# Shaping a nanobody against a PRC-barrel protein

The target is a PRC-barrel domain-containing protein from Alphaproteobacteria, or possibly one domain of it: MRIFLPVLFSLIAVPALAQSKMVEVHDRAAMPGFSINADVADDLDVFNQAGQKIGEVEEVVGSTRETPEALVVDFEDQVVDYGPEDRIIPLSAFTFDGSGMVMADGITATEMPRWRD

The binder is a nanobody of 121 residues that starts as: QVQLVESGGGLVQAGGSLRLSCAASGFTGTITRMAWYRQAPGKEREWVAAIITGSGITRYADSVKGRFTISRDNAKNTVYLQMNSLKPEDTAVYYCNVLSLGLDGWYDMYWGQGTQVTVSA

Backbone model:
């Protein structure tokens, strides 16, 4: 077997792009553990554990365009005081319940990174 | 080929009622959620109501609770939005939205063309 793919690795040097904080992922990027792609995810609403809408997904982001790692959430001011800015929330804080993204309790969104273009 | 056909929009005076329908056809997978969204002029599209087809659980945006009712005909892939006590602020294009689980195990989302609802003062 004489497969030499060192050239493949050169693309990984994408580290120049990875030096940027987060980037929007491709529409077709698979959301790990959710059976949805980023295109579907970025149109979903965000609910708390009690079923109340607390915001909406604005973007799906990651260290590369192929790997979703977090959601940018635009929170509803009148429901909770998460501040006026969109926040980057790790995917681990969410579950997909077949209707929307459900955010775990105990997340302090104001301590999460802000997302700016 | 997937189709979502909305109907029931129109002009109504404040305090009136309308019933929207969305007939879904051409799906090869399983419809898991049917929902209504709306978009007023100059505003972003916002969620209004949803029904999870398996459980029958319904959810509503706070702005429409008690006035709007989402329902589904189990024998048909048709979702309804009964809108009562309409207000001028309900004026918008209303969009049917369907989430389905495809045979490949992935969810897909579909949007209708929209139906105009206009509520005059």
């Amino acid at each position: 077997m004489r497969i030499f793919l060192p050239v493949l690795f050169s693309l990984i040097a994408v580290p120049a792009l990875a030096q940027s904080k987060m980037v929007e992922v491709h529409d077709r990027a698979a959301m790990p553990g959710f059976s949805i792609n980023a295109d579907v995810a970025d149109d979903l609403d965000v609910f708390n554990q009690a079923g109340q809408k607390i915001g909406e997904v604005e973007e799906v982001v990651g260290s590369t365009r192929e790997t979703p790692e977090a959601l940018v959430v635009d929170f509803e001011d009148q429901v909770v005081d998460y501040g006026p800015e969109d926040r980057i929330i790790p995917l681990s804080a969410f579950t997909f319940d077949g209707s929307g993204m459900v955010m775990a309790d105990g997340i302090t969104a104001t301590e999460m990174p802000r997302w700016r273009d | 080929q997937v189709q979502l056909v909305e109907s029931g929009g129109g002009l109504v005076q404040a305090g009136g009622s309308l019933r929207l329908s969305c007939a879904a056809s051409g799906f090869t997978g399983t419809i898991t959620r049917m929902a209504w969204y709306r978009q007023a002029p100059g505003k972003e599209r916002e969620w209004v109501a949803a029904i999870i087809t398996g459980s029958g659980i319904t959810r509503y945006a706070d702005s429409v609770k008690g006035r709007f009712t989402i329902s589904r005909d189990n024998a048909k892939n048709t979702v309804y939005l009964q809108m009562n006590s309409l207000k001028p602020e309900d004026t918008a294009v209303y969009y049917c939205n369907v989430l389905s689980l495809g045979l490949d195990g992935w969810y897909d989302m579909y949007w209708g063309q929209g139906t105009q609802v206009t509520v005059s003062a």

The site combines target strand residues such as Asp45, Phe47 and Phe96, helical residues Val40 and Asp43, and loops around Ser35 and from Asp97 to Ser99. Numbering runs sequentially along each chain and follows no antibody scheme.

At the start, the binder's CDR1 and CDR2 loops meet target Asp97 and Ser99, while CDR3 covers the Ser35 loop, Phe96 and the helix. From the binder's framework, Tyr37 and Trp47 reach target Asp45. Every structure and outcome here is computed, and none has been measured in the laboratory.

## The Ser99 loop and its surroundings

Binder Arg33, in CDR1, rests against target Ser99 and hydrogen-bonds to its backbone. What does Arg33→Tyr do? The variant is predicted to bind far worse than the parent sequence, meaning the best design so far. No reliable pose emerges, so one can only infer that a rigid ring fits poorly where flexible arginine reaches the backbone.

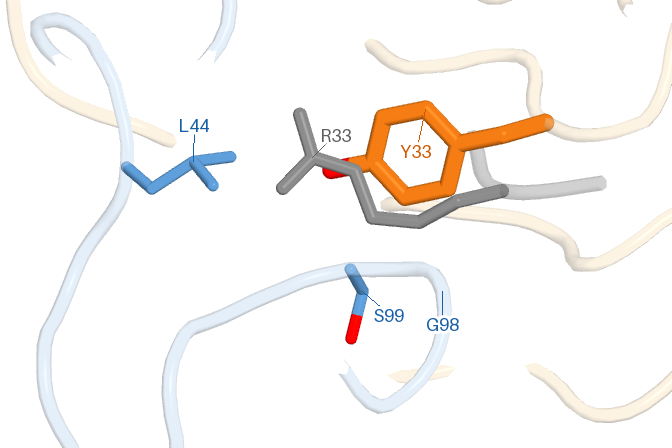
Arg33→Tyr is shown with the old side chain in gray, the new one in orange, and target Leu44, Gly98 and Ser99 in blue. Here and below, any dashes link polar atoms that lie close in one sampled model; some don't hold up in repeat predictions, and the text doesn't count them.

Binder Asp108, in CDR3, only grazes target Val40. Does Asp108→Thr matter? Predicted binding is essentially unchanged, and the parent sequence stays. Threonine grazes Val40 too, suggesting that the charge here contributes little.

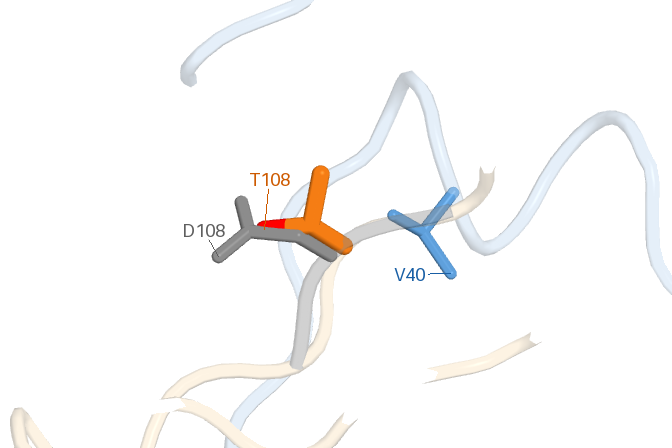
Asp108→Thr is shown beside target Val40.

What about Arg33→His, which puts a smaller ring in place of the arginine bonded to target Ser99? This is predicted to weaken binding, and arginine stays. The variant cannot be placed with confidence; histidine can donate a hydrogen bond, but perhaps not in the geometry this loop needs.

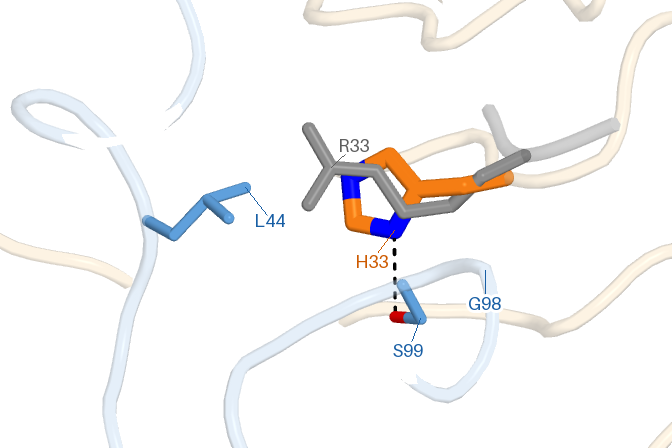
Arg33→His is shown with target Leu44, Gly98 and Ser99.

Binder Leu99, in CDR3, lies against target Phe96. What happens when Leu99→Ile moves the side chain's branch point? The variant is predicted to bind better and becomes the parent sequence. Binder Ile99 now touches target Ser99, and binder Tyr107 gains contact with target Gly98. Branching nearer the backbone may seat CDR3 more snugly against this loop.

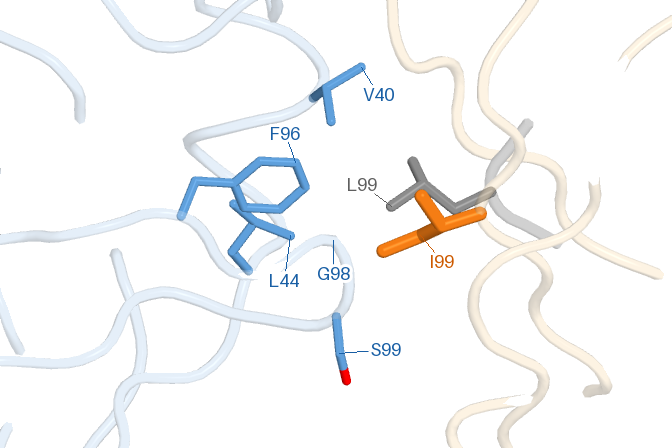
Leu99→Ile is shown among target Val40, Leu44, Phe96, Gly98 and Ser99.

Binder Ile99 now meets a polar residue, target Ser99, so how does the polar substitution Ile99→Asn fare? It is predicted to weaken binding greatly and is dropped. No dependable pose is found, but an amide is costly to bury without hydrogen-bond partners, which may be the trouble.

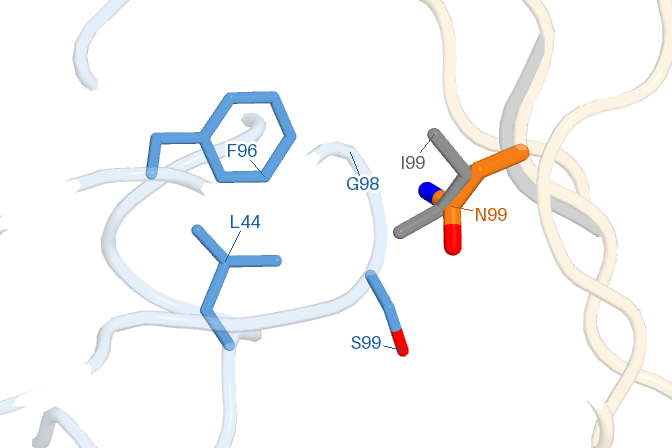
Ile99→Asn is laid onto the earlier design's pose, with target Leu44, Phe96, Gly98 and Ser99.

Binder Thr32 and Arg33 hydrogen-bond to the backbones of target Gly98 and Ser99, respectively. What follows from Thr32→Pro together with Arg33→Ala? The pair is predicted to bind far worse, and neither is kept. The pose is uncertain. Neither new side chain can hydrogen-bond, and proline may also distort CDR1, but the blame cannot be divided.

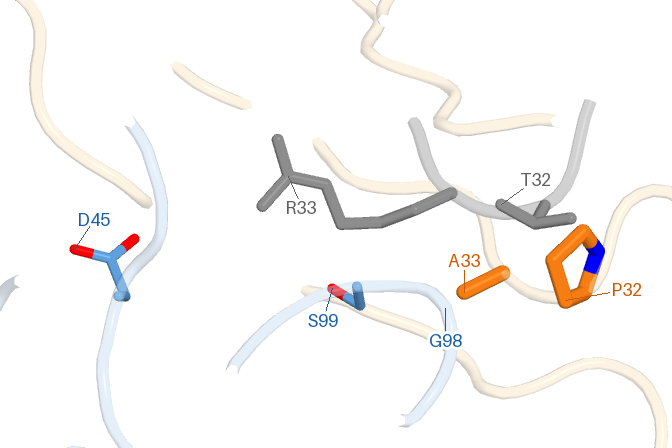
Thr32→Pro and Arg33→Ala are shown with target Asp45, Gly98 and Ser99.

Ile99→Gln offers a longer amide in place of the isoleucine touching target Ser99. What does that reach do? This variant is predicted to bind much worse, so isoleucine remains. It has no convincing pose, yet the two amides together suggest that this position needs a nonpolar side chain.

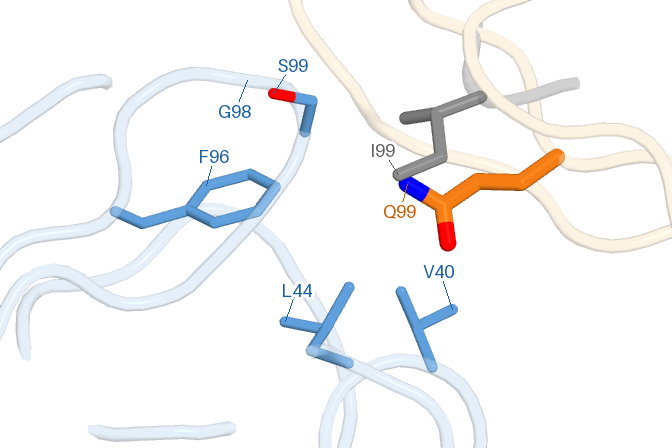
Ile99→Gln is shown among target Val40, Leu44, Phe96, Gly98 and Ser99.

Arg33→Gln keeps a flexible hydrogen-bond donor but removes the charge. How does it compare with arginine against the backbone of target Ser99? It is predicted to weaken binding sharply and is set aside. With no trustworthy pose the cause stays open, though flexibility and a donor group are apparently not enough.

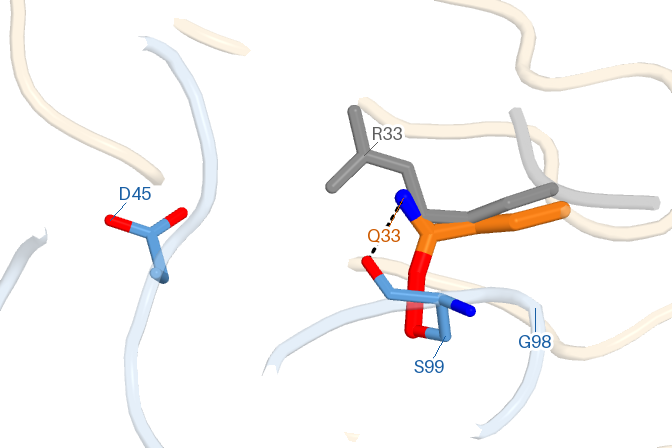
Arg33→Gln is shown with target Asp45, Gly98 and Ser99.

## CDR3, the Ser35 loop and the helix

Binder Tyr107 shares a backbone-to-backbone hydrogen bond with target Ser35 and nestles against Ser35, Ile36, Phe96 and Gly98. What does Tyr107→Gln change? The variant is predicted to bind far worse, and tyrosine stays. Its placement is unresolved. Glutamine could in principle make the same backbone bond, so the lost ring packing is the likelier cause.

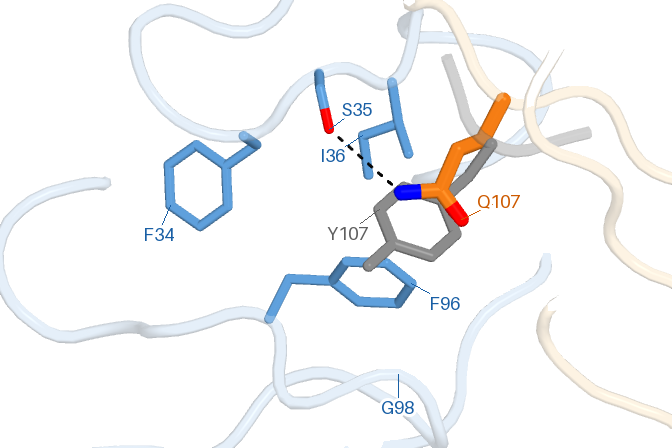
Tyr107→Gln is shown with target Phe34, Ser35, Ile36, Phe96 and Gly98.

Binder Met109 lies along the target helix at Val40 and Asp43. How does Met109→Ile, one nonpolar residue for another, turn out? It is predicted to weaken binding and is not kept. Isoleucine touches the same residues, so the contacts do not explain the loss; unbranched methionine may simply follow the surface better.

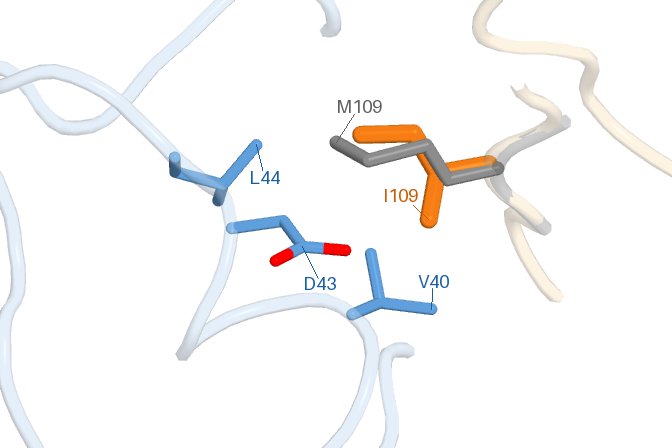
Met109→Ile is shown with target Val40, Asp43 and Leu44.

Binder Leu101, in CDR3, makes no lasting contact with the target. What should we expect from Leu101→Arg? It is predicted to strengthen binding and joins the parent sequence. Arg101 has no lasting contact either, but binder framework Arg45 gains a salt bridge to target Asp43. The effect seems indirect, perhaps through added positive charge near an acidic site.

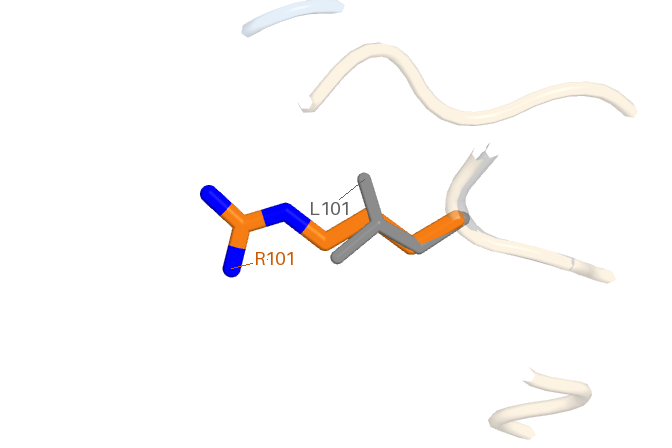
Leu101→Arg is shown with no target residue near enough to draw.

Asp108→Gly removes the binder side chain that brushes target Val40. Does the interface notice? The variant is predicted to bind about as well as the parent sequence, which keeps aspartate. Glycine still just brushes Val40, supporting the view that this side chain does little for binding.

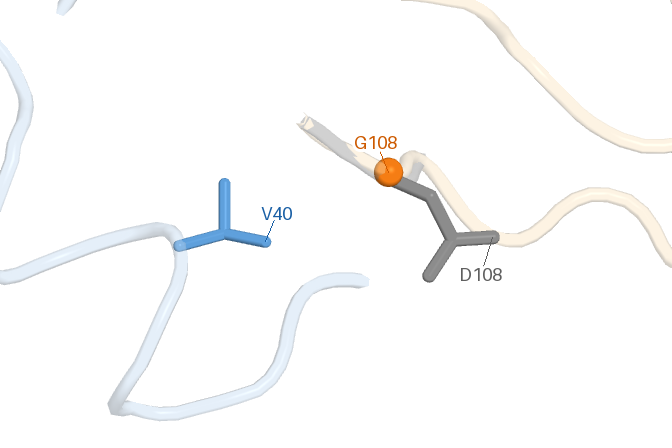
Asp108→Gly is shown beside target Val40.

## Where the three CDRs meet the target

Binder Ile52, in CDR2, touches target Ser99, while Tyr107 spans target Ser35, Ile36, Phe96 and Gly98. What comes of Ile52→Ser with Tyr107→Met? Together they are predicted to weaken binding greatly, and both are dropped. No clear pose results. Losing the ring would fit the earlier glutamine variant at 107, but the serine's own effect is unknown.

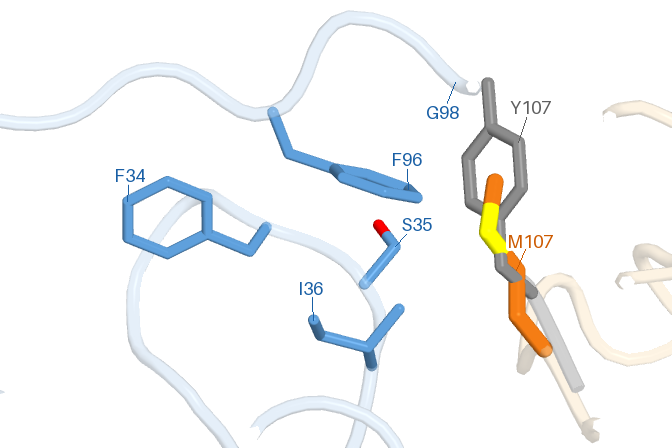
Tyr107→Met is shown with target Phe34, Ser35, Ile36, Phe96 and Gly98.

Binder Arg33 bonds to the backbone of target Ser99, whereas Ile57, in CDR2, has no steady partner on the target. What do Arg33→Ser and Ile57→Thr do together? The variant is predicted to bind far better, and both enter the parent sequence.

Ser33 touches and hydrogen-bonds to target Ser99, while Thr57 finds no steady partner. Binder Thr32 now presses against target Gly98, binder Arg59 regains the salt bridge to target Asp97 seen at the start, and binder Glu44 is no longer near the like charge of target Glu58. The bridge from binder Arg45 to target Asp43 is lost, as is the contact of Tyr107 with target Gly98. A small hydrogen-bonding residue plausibly lets CDR1 settle closer, though a contribution from Thr57 cannot be excluded.

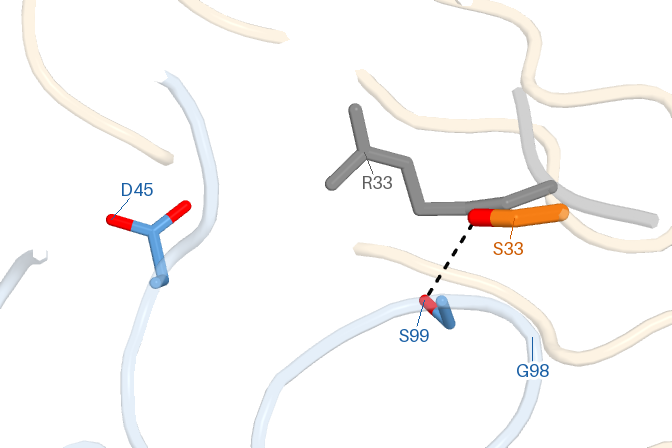
Arg33→Ser is shown with target Asp45, Gly98 and Ser99.

Ser33→Ala removes the hydroxyl from the binder residue that hydrogen-bonds to target Ser99. What is the result? Alanine is predicted to bind worse, so serine stays. The contact with Ser99 survives but the hydrogen bond does not, suggesting that the hydroxyl adds something beyond small size.

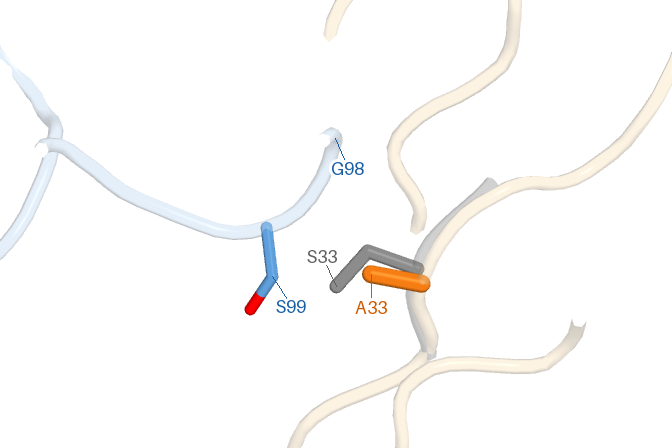
Ser33→Ala is shown with target Gly98 and Ser99.

Binder Ile99 touches target Ser99, and Met109 rests on target Val40 and Asp43. How do Ile99→Leu and Met109→Leu fare together? They are predicted to weaken binding greatly, and the parent sequence stands. Leu99 reaches target Leu44, Phe96 and Ser99, while Leu109 only skims Val40, Asp43 and Leu44. A looser hold on the helix may add to leucine's earlier disadvantage at 99, but this variant cannot separate the two.

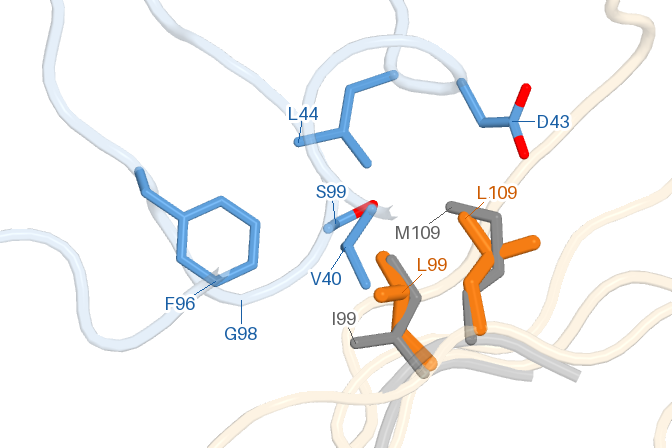
Ile99→Leu and Met109→Leu are shown with target Val40, Asp43, Leu44, Phe96, Gly98 and Ser99.

Binder Ser33 and Ile99 both touch target Ser99, the serine with a hydrogen bond. What if Ser33→Arg and Ile99→Leu restore the starting residues? The variant is predicted to bind far worse and is not kept. Arg33 again bonds to the Ser99 backbone, and Leu99 touches target Phe96 and Ser99. Binder Thr32 loses its packing against target Gly98, and binder Glu44 is back near target Glu58. This fits the idea that bulky arginine holds CDR1 away, although leucine probably shares the cost.

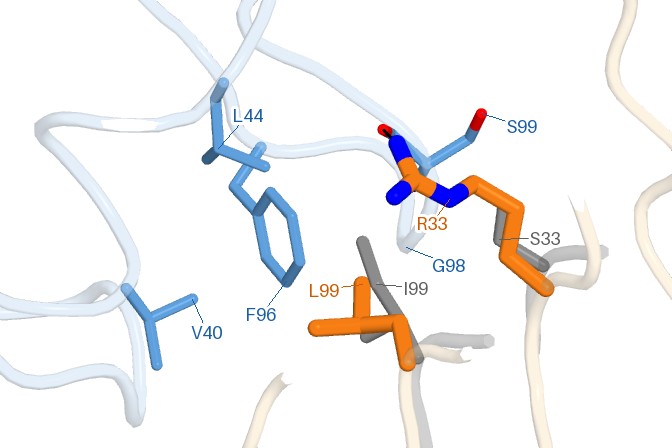
Ser33→Arg and Ile99→Leu are shown with target Val40, Leu44, Phe96, Gly98 and Ser99.

## The whole interface

The best design carries Arg33→Ser, Ile57→Thr, Leu99→Ile and Leu101→Arg. It is predicted to bind far better than the starting nanobody, and its interface is modelled with confidence.

Its sequence is: QVQLVESGGGLVQAGGSLRLSCAASGFTGTITSMAWYRQAPGKEREWVAAIITGSGTTRYADSVKGRFTISRDNAKNTVYLQMNSLKPEDTAVYYCNVISRGLDGWYDMYWGQGTQVTVSA

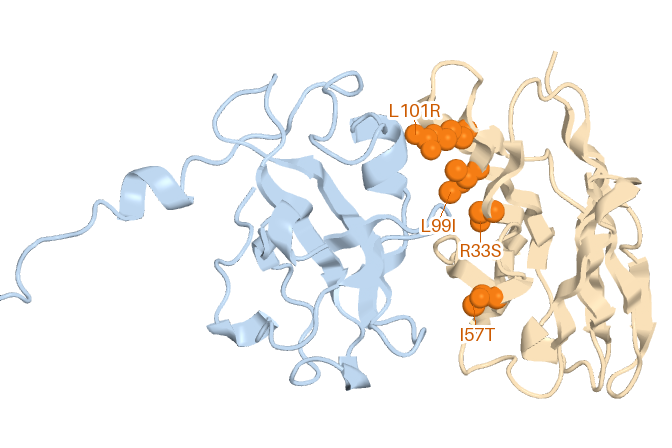
The final complex is shown with the target in pale blue, the binder in pale orange, and side chains that differ from the start as orange spheres.

So what does this target want? At its Asp97 to Ser99 loop, the predictions favor small hydrogen-bonding residues in CDR1, with binder Thr32 on target Gly98 and Ser33 on target Ser99. Nonpolar Ile52 and Ile99 of the binder also meet that serine, and Arg59 pairs with target Asp97. In CDR3 they favor aromatic Tyr107 between the target's Ser35 loop and Phe96, and flexible Met109 on the helix.

Binder Tyr37 hydrogen-bonds to target Asp45, Trp47 covers target Asp45, Phe47 and Lys53, and Trp106 covers target Ala30, Ser35 and Ile36, though no variant tests these three. Arginine is favored over leucine at binder position 101 without steady contact, position 108 tolerates threonine or glycine, and Thr57 is never tested alone.

The predictions argue against tyrosine, histidine or glutamine at binder position 33, amides or leucine at 99, loss of the ring at 107, and branched replacements for methionine at 109.